Side chains at the interface of a minibinder and a lipocalin-like protein

The target is a lipocalin-like domain-containing protein from Hymenobacter.

Target sequence: MRLTISTTFLSLLLLVTACTKSDQPVPTPSDTYKGTSTLSGTYKGTFQRNNASSSGQISQVSLTFADAKWTGTSQIQKYPALCSGTYEVSSSNEITFVNACIWTAEFDWTLILSGKYTLVMKDDELELSKTTGSSQDIYRLRRE

Starting minibinder sequence: QNYSPMRKKFKFKNYNLQVTIAQPVEKDGYLYFVVDISYADDDNPRMQSLLKYDPDENESELLESQDAGGFSDDELDELVEYQMKAVKAHVANQ

Folding the sequences together gives this model.
């Protein structure tokens, strides 16, 4: 039995701000560790989806990382589609996001922050990128 | 009880799919799971369901299901049943 009860934005019920005083440490040097690193803090900057022939709109975004969880907001609604979820840093240059919010079907779901991204960190700057075909999604963020 | 996300590949008819169970939100004794279906080689969801799991009854209620296309209505119904079984198995393994 298929039940479509609520039309929109039950995802807002899942916005539990988990901003606590106990920060996760910044990623440790990976010279002795295998597996998991964590991010901590709020990163703000831009998102842009570029295609082979054109640069896309620029959206202001904020991503907050704490306790293997992330939350985010975007200035342009659903560009990208940010809400909340979990993440895992699998190597010094790879991060995987899991979306934990329900989304309505009226927009391009490839804009949902989900799956594997290339991770580049330098000082207080964070860059996330994903290439799909001739399209590239880029987050350019700085720690606040 | 703290539930980690789960991801598992499976075959369904002629599809190679992947189920992803997000970390649940607990409210009023229930666990709320967002459960995605994607093609096995694609990180983006093709279908999402919100399931309310009752630990006392060991059963889920479908609250909402959305899809981005690619499945028939009968296939979507079968995938919801799969998602409910996946949540039940996931909870049992914790």
């Amino acid at each position: 039995m298929r039940l479509t009860i609520s039309t929109t934005f039950l995802s807002l019920l899942l916005l539990v701000t988990a901003c606590t005083k106990s920060d996760q440490p910044v990623p440790t040097p990976s010279d002795t560790y295998k597996g998991t690193s964590t991010l901590s803090g709020t990163y703000k900057g831009t998102f842009q989806r570029n295609n082979a022939s054109s640069s896309g709109q620029i959206s202001q975004v904020s991503l907050t990382f704490a306790d293997a969880k992330w939350t985010g907001t975007s200035q342009i609604q659903k560009y990208p589609a940010l809400c909340s979820g979990t993440y895992e840093v699998s190597s010094s240059n790879e991060i995987t996001f899991v979306n934990a919010c329900i989304w309505t079907a009226e927009f391009d779901w490839t804009l949902i922050l989900s799956g594997k991204y290339t991770l580049v960190m330098k000082d207080d700057e964070l860059e996330l990128s994903k290439t799909t075909g001739s399209s590239q999604d880029i987050y350019r963020l700085r720690r606040e | 009880q703290n539930y980690s996300p789960m991801r598992k590949k499976f075959k369904f008819k002629n599809y190679n799919l992947q189920v992803t169970i997000a970390q649940p939100v607990e409210k009023d004794g229930y666990l709320y799971f967002v459960v995605d279906i994607s093609y096995a080689d694609d990180d983006n969801p093709r279908m999402q369901s919100l399931l309310k799991y009752d630990p006392d009854e060991n059963e889920s209620e479908l609250l909402e299901s959305q899809d981005a296309g690619g499945f028939s209505d009968d296939e979507l119904d079968e995938l919801v049943e799969y998602q409910m079984k996946a949540v039940k198995a996931h909870v049992a393994n914790q």

All structures here are computed, and every change in binding is a prediction that no experiment has checked.

Trial 1 makes the binder substitutions A22->F/Q48->H. A22, in a loop, rests against target A100, while Q48, on a strand, hydrogen bonds to the backbone of target C101 and W103 and touches target W109. The variant is predicted to bind far worse and has no reliable placement. Phenylalanine may be too large, or histidine may fail to reproduce glutamine's hydrogen bonds.

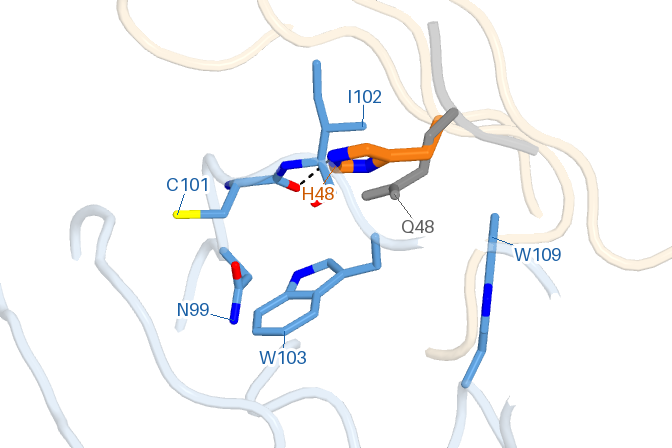
Q48->H near target C101, W103 and W109, with the old side chain gray, the new one orange and target residues blue. Only one of the repeated predictions is pictured each time, with dashes for its possible hydrogen bonds; only those that persist from model to model count as bonds in the text.

Trial 2 returns to the starting design for V34->M/M47->F, both on strands. V34 lies against target A100, C101 and I102, and M47 grazes target W109. The result is a large predicted loss, with no dependable model of the complex. Compact valine may fit this hydrophobic patch better than the longer methionine, though M47->F could also contribute.

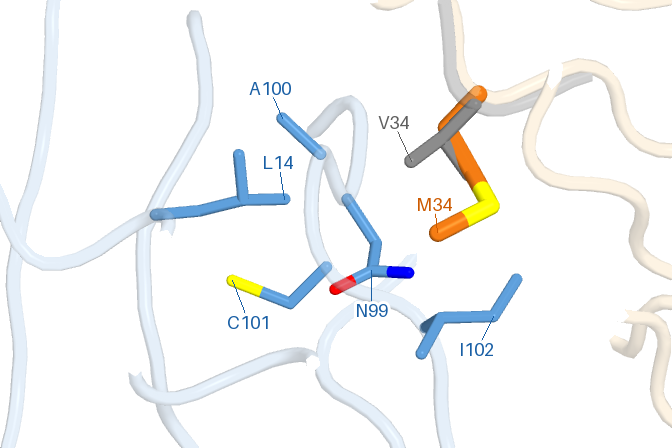
V34->M, overlaid on the earlier pose, beside target A100, C101 and I102.

Trial 3 tests N44->D/L62->V/E64->W/D73->E. Loop residue N44 touches target T110 and strand residue E64 touches target I102; L62 and D73 have no lasting target contact. This design is predicted to bind much worse, and its position is uncertain. A new charge at 44 or a bulky ring at 64 could be responsible.

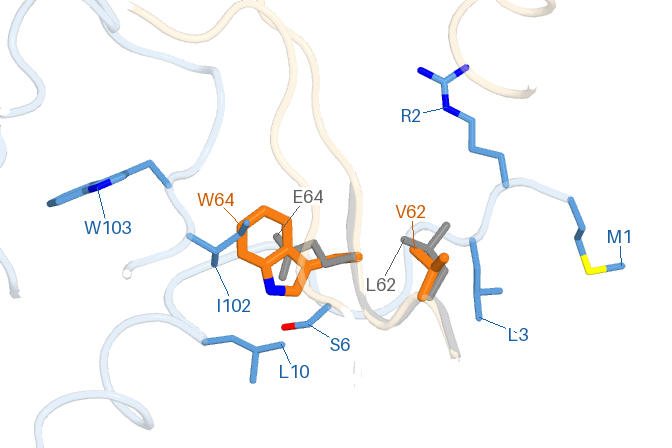
E64->W/L62->V, overlaid on the earlier pose, with target I102 and W103.

Trial 4 introduces P5->A/Q23->E at two loop positions that both touch target T86. The outcome is a predicted gain, and this design becomes the parent sequence on which further substitutions are made. A5 now meets target V98, while E23 keeps the T86 contact and adds a salt bridge to target K69. Glutamate is about the size of glutamine but complements the lysine's positive charge. That is a plausible explanation, although the alanine may help too.

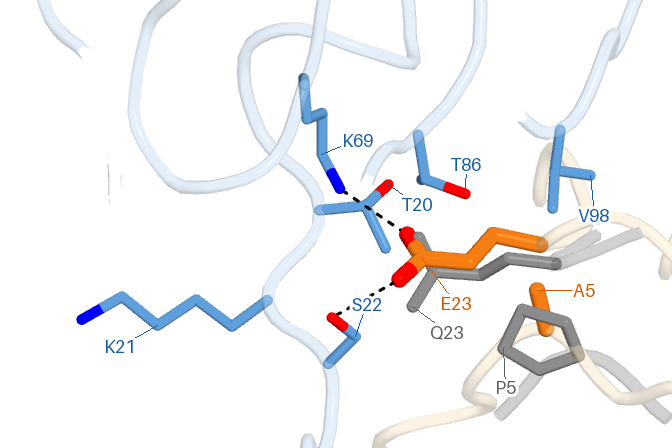
Q23->E/P5->A with target K69, T86 and V98.

Trial 5 makes N2->Q/Q48->V. Loop residue N2 has no regular target partner, whereas Q48 bonds to the backbone of target C101 and W103 and lies against target I102 and W109. A large predicted loss follows, without a trustworthy binding orientation. Valine's side chain cannot form hydrogen bonds, which makes position 48 the likelier cause.

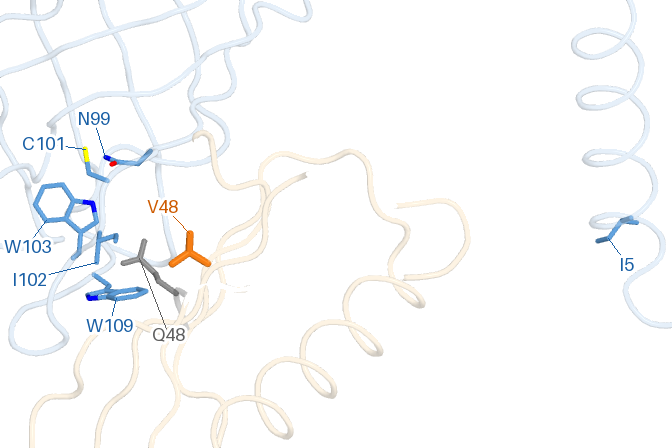
Q48->V among target C101, I102, W103 and W109.

Trial 6 tries E23->H/Q66->A. E23 pairs with target K69 and touches target T86, and Q66, on a strand, leans on target W109. The variant is predicted to bind worse. The binder shifts, and although H23 and A66 still reach target T86 and W109 respectively, the salt bridge is gone. Losing that charge pair probably matters, as may shortening residue 66.

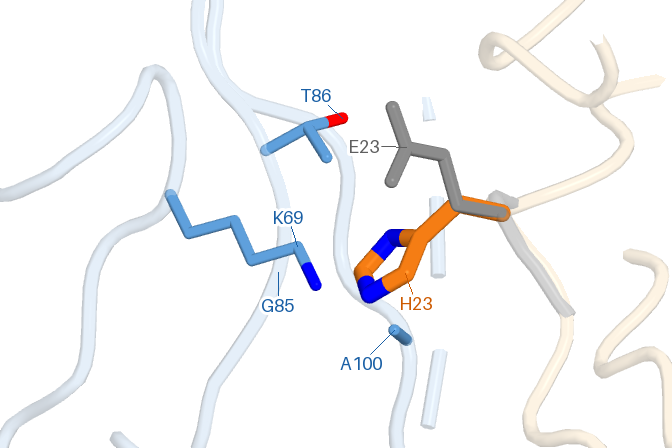
E23->H near target K69 and T86, with the old binder overlaid on the new pose.

Trial 7 combines E23->P/V34->S, changing the partner of target K69 and the valine that covers target A100, C101 and I102. The predicted loss is large, and no reliable complex emerges. Proline removes the charge and constrains the loop, while serine offers little hydrophobic surface, so either could be costly.

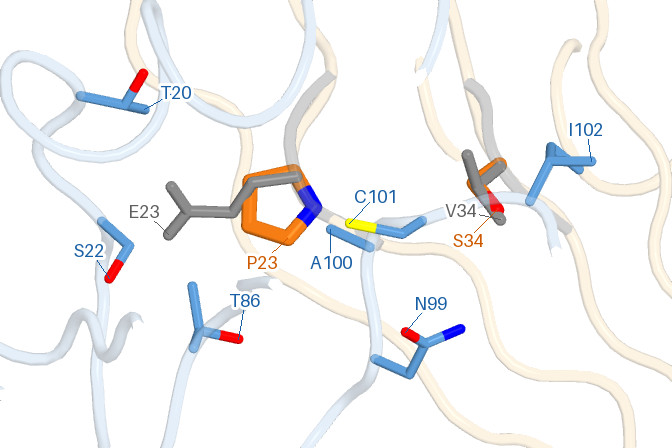
V34->S/E23->P, overlaid on the earlier pose, with target T86, A100, C101 and I102.

Trial 8 makes R46->K/Q66->A. Both strand residues touch target W109, R46 only lightly. The design is predicted to bind far worse than the parent sequence. Both contacts survive, but binder D43 loses a backbone hydrogen bond to target S114. These small changes do not readily explain so large an effect.

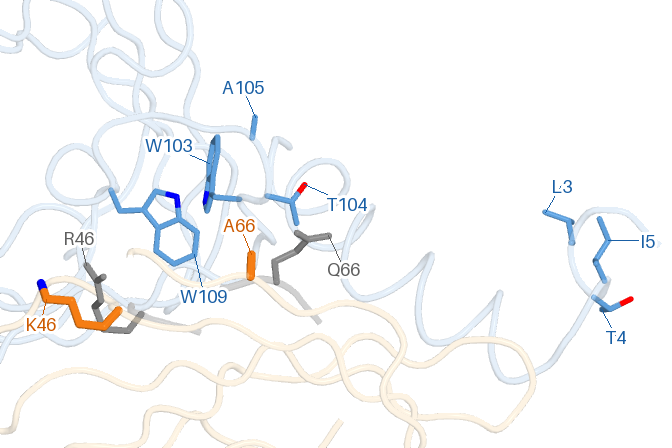
Q66->A/R46->K with target W103, A105 and W109.

Trial 9 introduces P45->Q/L50->Y/E64->V/S65->Y. Loop residue P45 sits against target W109. On the strands, L50 contacts target I102, E64 brushes it, and S65 has no consistent contact. The outcome is a large predicted loss, and the binder cannot be placed with confidence. A more flexible loop or crowding by the tyrosine at 50 might explain it.

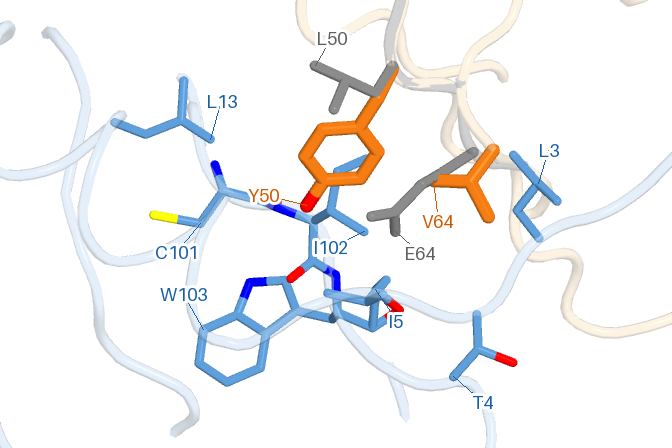
E64->V/L50->Y, overlaid on the earlier pose, near target C101, I102 and W103.

Trial 10 alters strand positions with D36->T/S49->V/S65->V/Q66->N. D36 and S49 skim target N99 and I102 respectively, S65 has no stable partner, and Q66 rests on target W109. This variant is predicted to bind better and becomes the parent sequence. N66 keeps the tryptophan contact and adds a hydrogen bond to the backbone of target W103. V49 still skims target I102, while T36 and V65 make no lasting contact. The binder shifts, its R7 meets target T96, and its D43 loses the backbone bond to target S114, so that bond appears dispensable. The shorter amide at 66 may be better placed for hydrogen bonding, and the beta-branched threonine and valines may stabilize the strands.

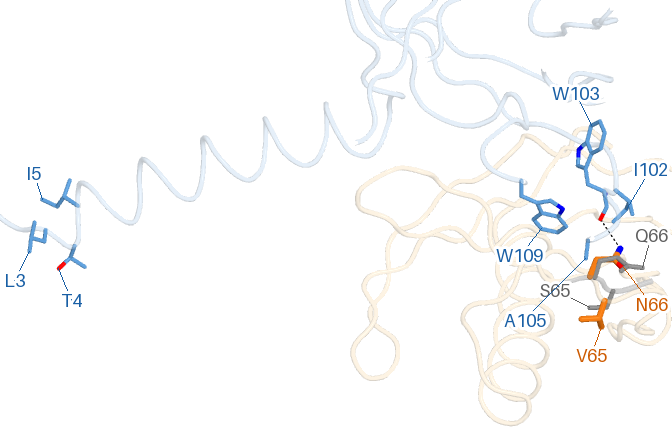
Q66->N/S65->V with target I102, W103 and W109.

Trial 11 tests E23->R/D43->E. E23 forms the salt bridge to target K69, and loop residue D43 touches target G115 and bonds to the backbone of target K116. The predicted loss is large. In a shifted pose, E43 retains those interactions and also lies against K116, but R23 puts a positive charge close to target K69. Replacing attraction with repulsion is the likelier cause.

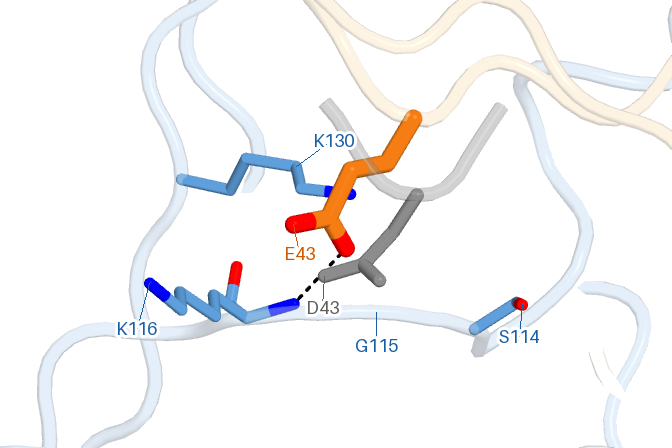
D43->E beside target S114, G115, K116 and K130.

Trial 12 changes loop residues with A22->K/D42->S/P45->F/A68->E. A22 touches target A100, D42 target T132, P45 target W109 and I112, and A68 target W109. The design is predicted to bind much worse, with no convincing docked arrangement. Several compact side chains grow at once, so crowding is a reasonable guess.

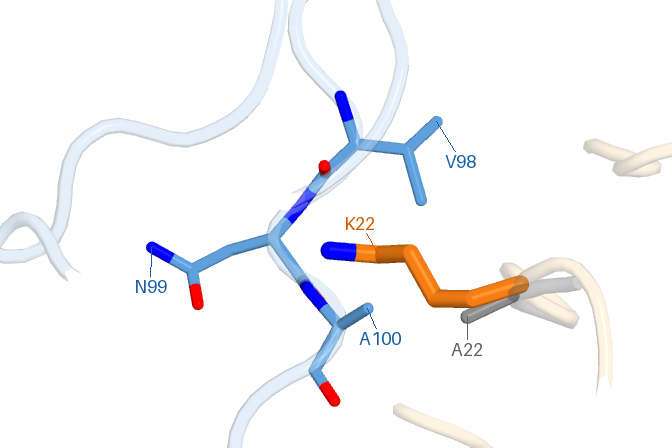
A22->K, overlaid on the earlier pose, near target V98, N99 and A100.

Trial 13 makes A22->R/E64->Q. A22 sits against target A100, and E64 makes glancing contact with target I102. The result is a large predicted loss. The binder adopts a different pose, with R22 on target I102 and Q64 touching target W109 and bonding to the backbone of target F107 and W109. Arginine may not fit where alanine did, and new hydrogen bonds need not compensate for a rearranged interface.

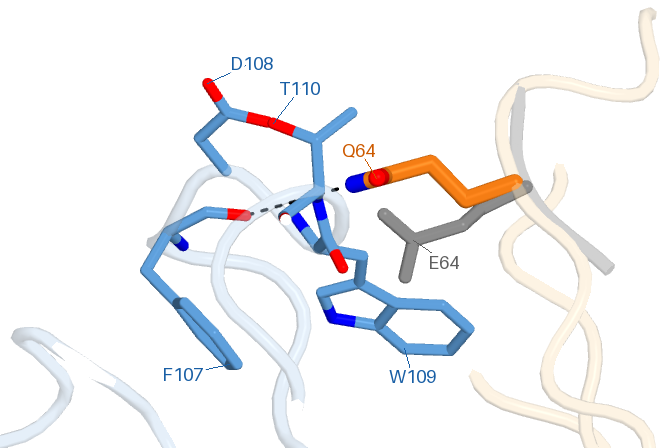
E64->Q near target F107 and W109, with the old binder overlaid on the new pose.

Trial 14 tries S4->G/Q18->I, in a loop and a strand respectively. Neither old residue has a persistent target contact. The variant is predicted to bind better and becomes the parent sequence. The new residues also make no lasting contact, but elsewhere target K130 gains backbone hydrogen bonds with binder D42 and D43 and a hydrogen bond with binder N44, while binder P45 leaves target W109. The effect is presumably indirect, perhaps through glycine's flexibility or isoleucine's preference for strands.

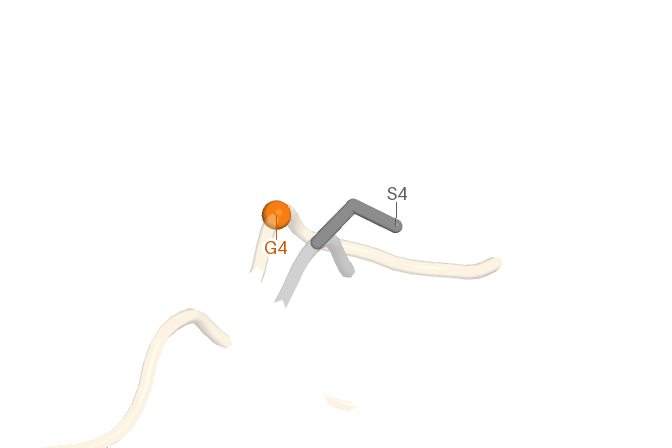
S4->G, with no target residue near enough to be drawn.

Trial 15 introduces D43->Y/R46->Y/D67->N/A68->R. D43 touches target G115 and hydrogen bonds with target K116 and K130. Strand residues R46 and D67 graze target W109, D67 also grazes target A105, and A68 rests on W109. The design is predicted to bind far worse, and its placement is unresolved. Tyrosine at 43 may disrupt the loop's hydrogen bonds, and arginine at 68 may crowd the tryptophan.

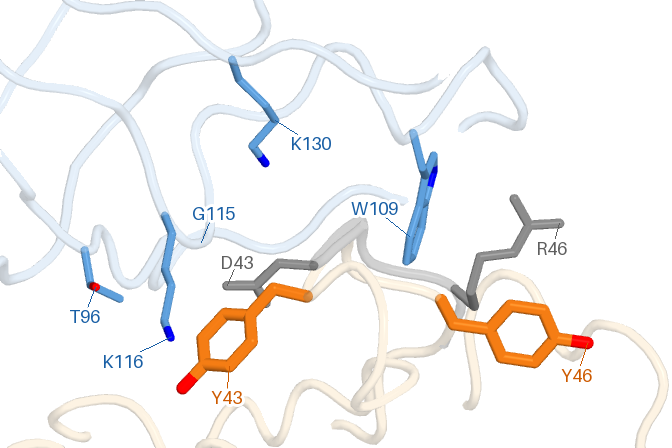
D43->Y/R46->Y with target W109, G115, K116 and K130.

Trial 16 makes R7->Q/Q48->I. R7, on a strand, touches target T96, and Q48 bonds to the backbone of target C101 and W103 beside target W109. A large predicted loss results. I48 lies against target I102, W103 and W109 without those hydrogen bonds, and Q7 loses its contact. The pose shifts: binder P45 regains target W109, but binder D42 and D43 lose their backbone bonds to target K130, and D42 leaves target T132. Hydrophobic contact seems a poor replacement for the amide at 48, although R7->Q may share the cost.

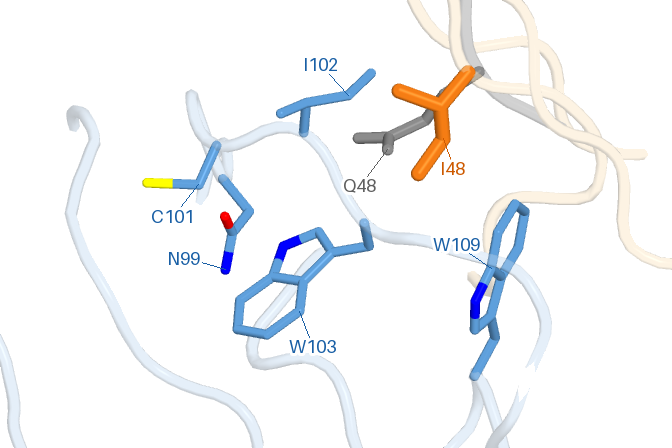
Q48->I among target C101, I102, W103 and W109.

The best design is that of trial 14, which carries S4->G/P5->A/Q18->I/Q23->E/D36->T/S49->V/S65->V/Q66->N. It is predicted to bind far better than the starting design, and its interface is modeled with confidence.

Final sequence: QNYGAMRKKFKFKNYNLIVTIAEPVEKDGYLYFVVTISYADDDNPRMQVLLKYDPDENESELLEVNDAGGFSDDELDELVEYQMKAVKAHVANQ

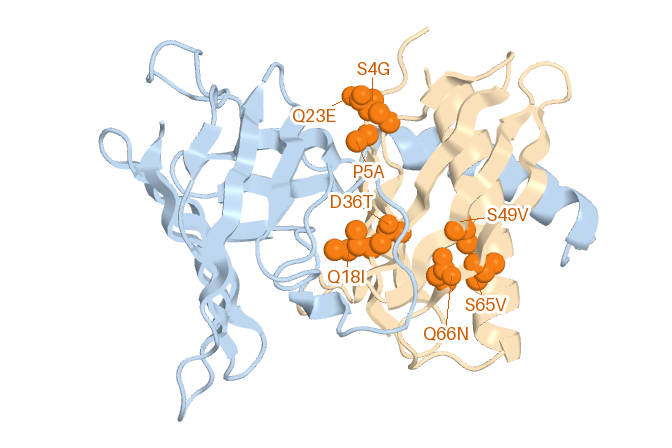
The final complex, with the target pale blue, the binder pale orange and side chains that differ from the start as orange spheres.

The predictions favor a binder that offers amide side chains to the target's loop backbone: glutamine at 48 for target C101 and W103, and asparagine at 66 for target W103, both lying against target W109. Around them, they favor small or medium nonpolar residues, with binder A22 and V34 on target A100, V34 and L50 on target I102, P45 on target I112 and S114, and A68 on target W109. Binder R7 and T20 add contacts with target T96 and V98. The favored polar features are glutamate at 23 opposite target K69 and a binder loop of D42, D43 and N44 that hydrogen bonds with target K116, K130 and T132.

The predictions argue against large residues at binder positions 22 and 68, a positive charge at 23, and replacing V34, D43, P45 or Q48. Beta-branched strand residues with little or no target contact may help. Because every trial changes several residues together, each of these preferences is an inference from combined substitutions.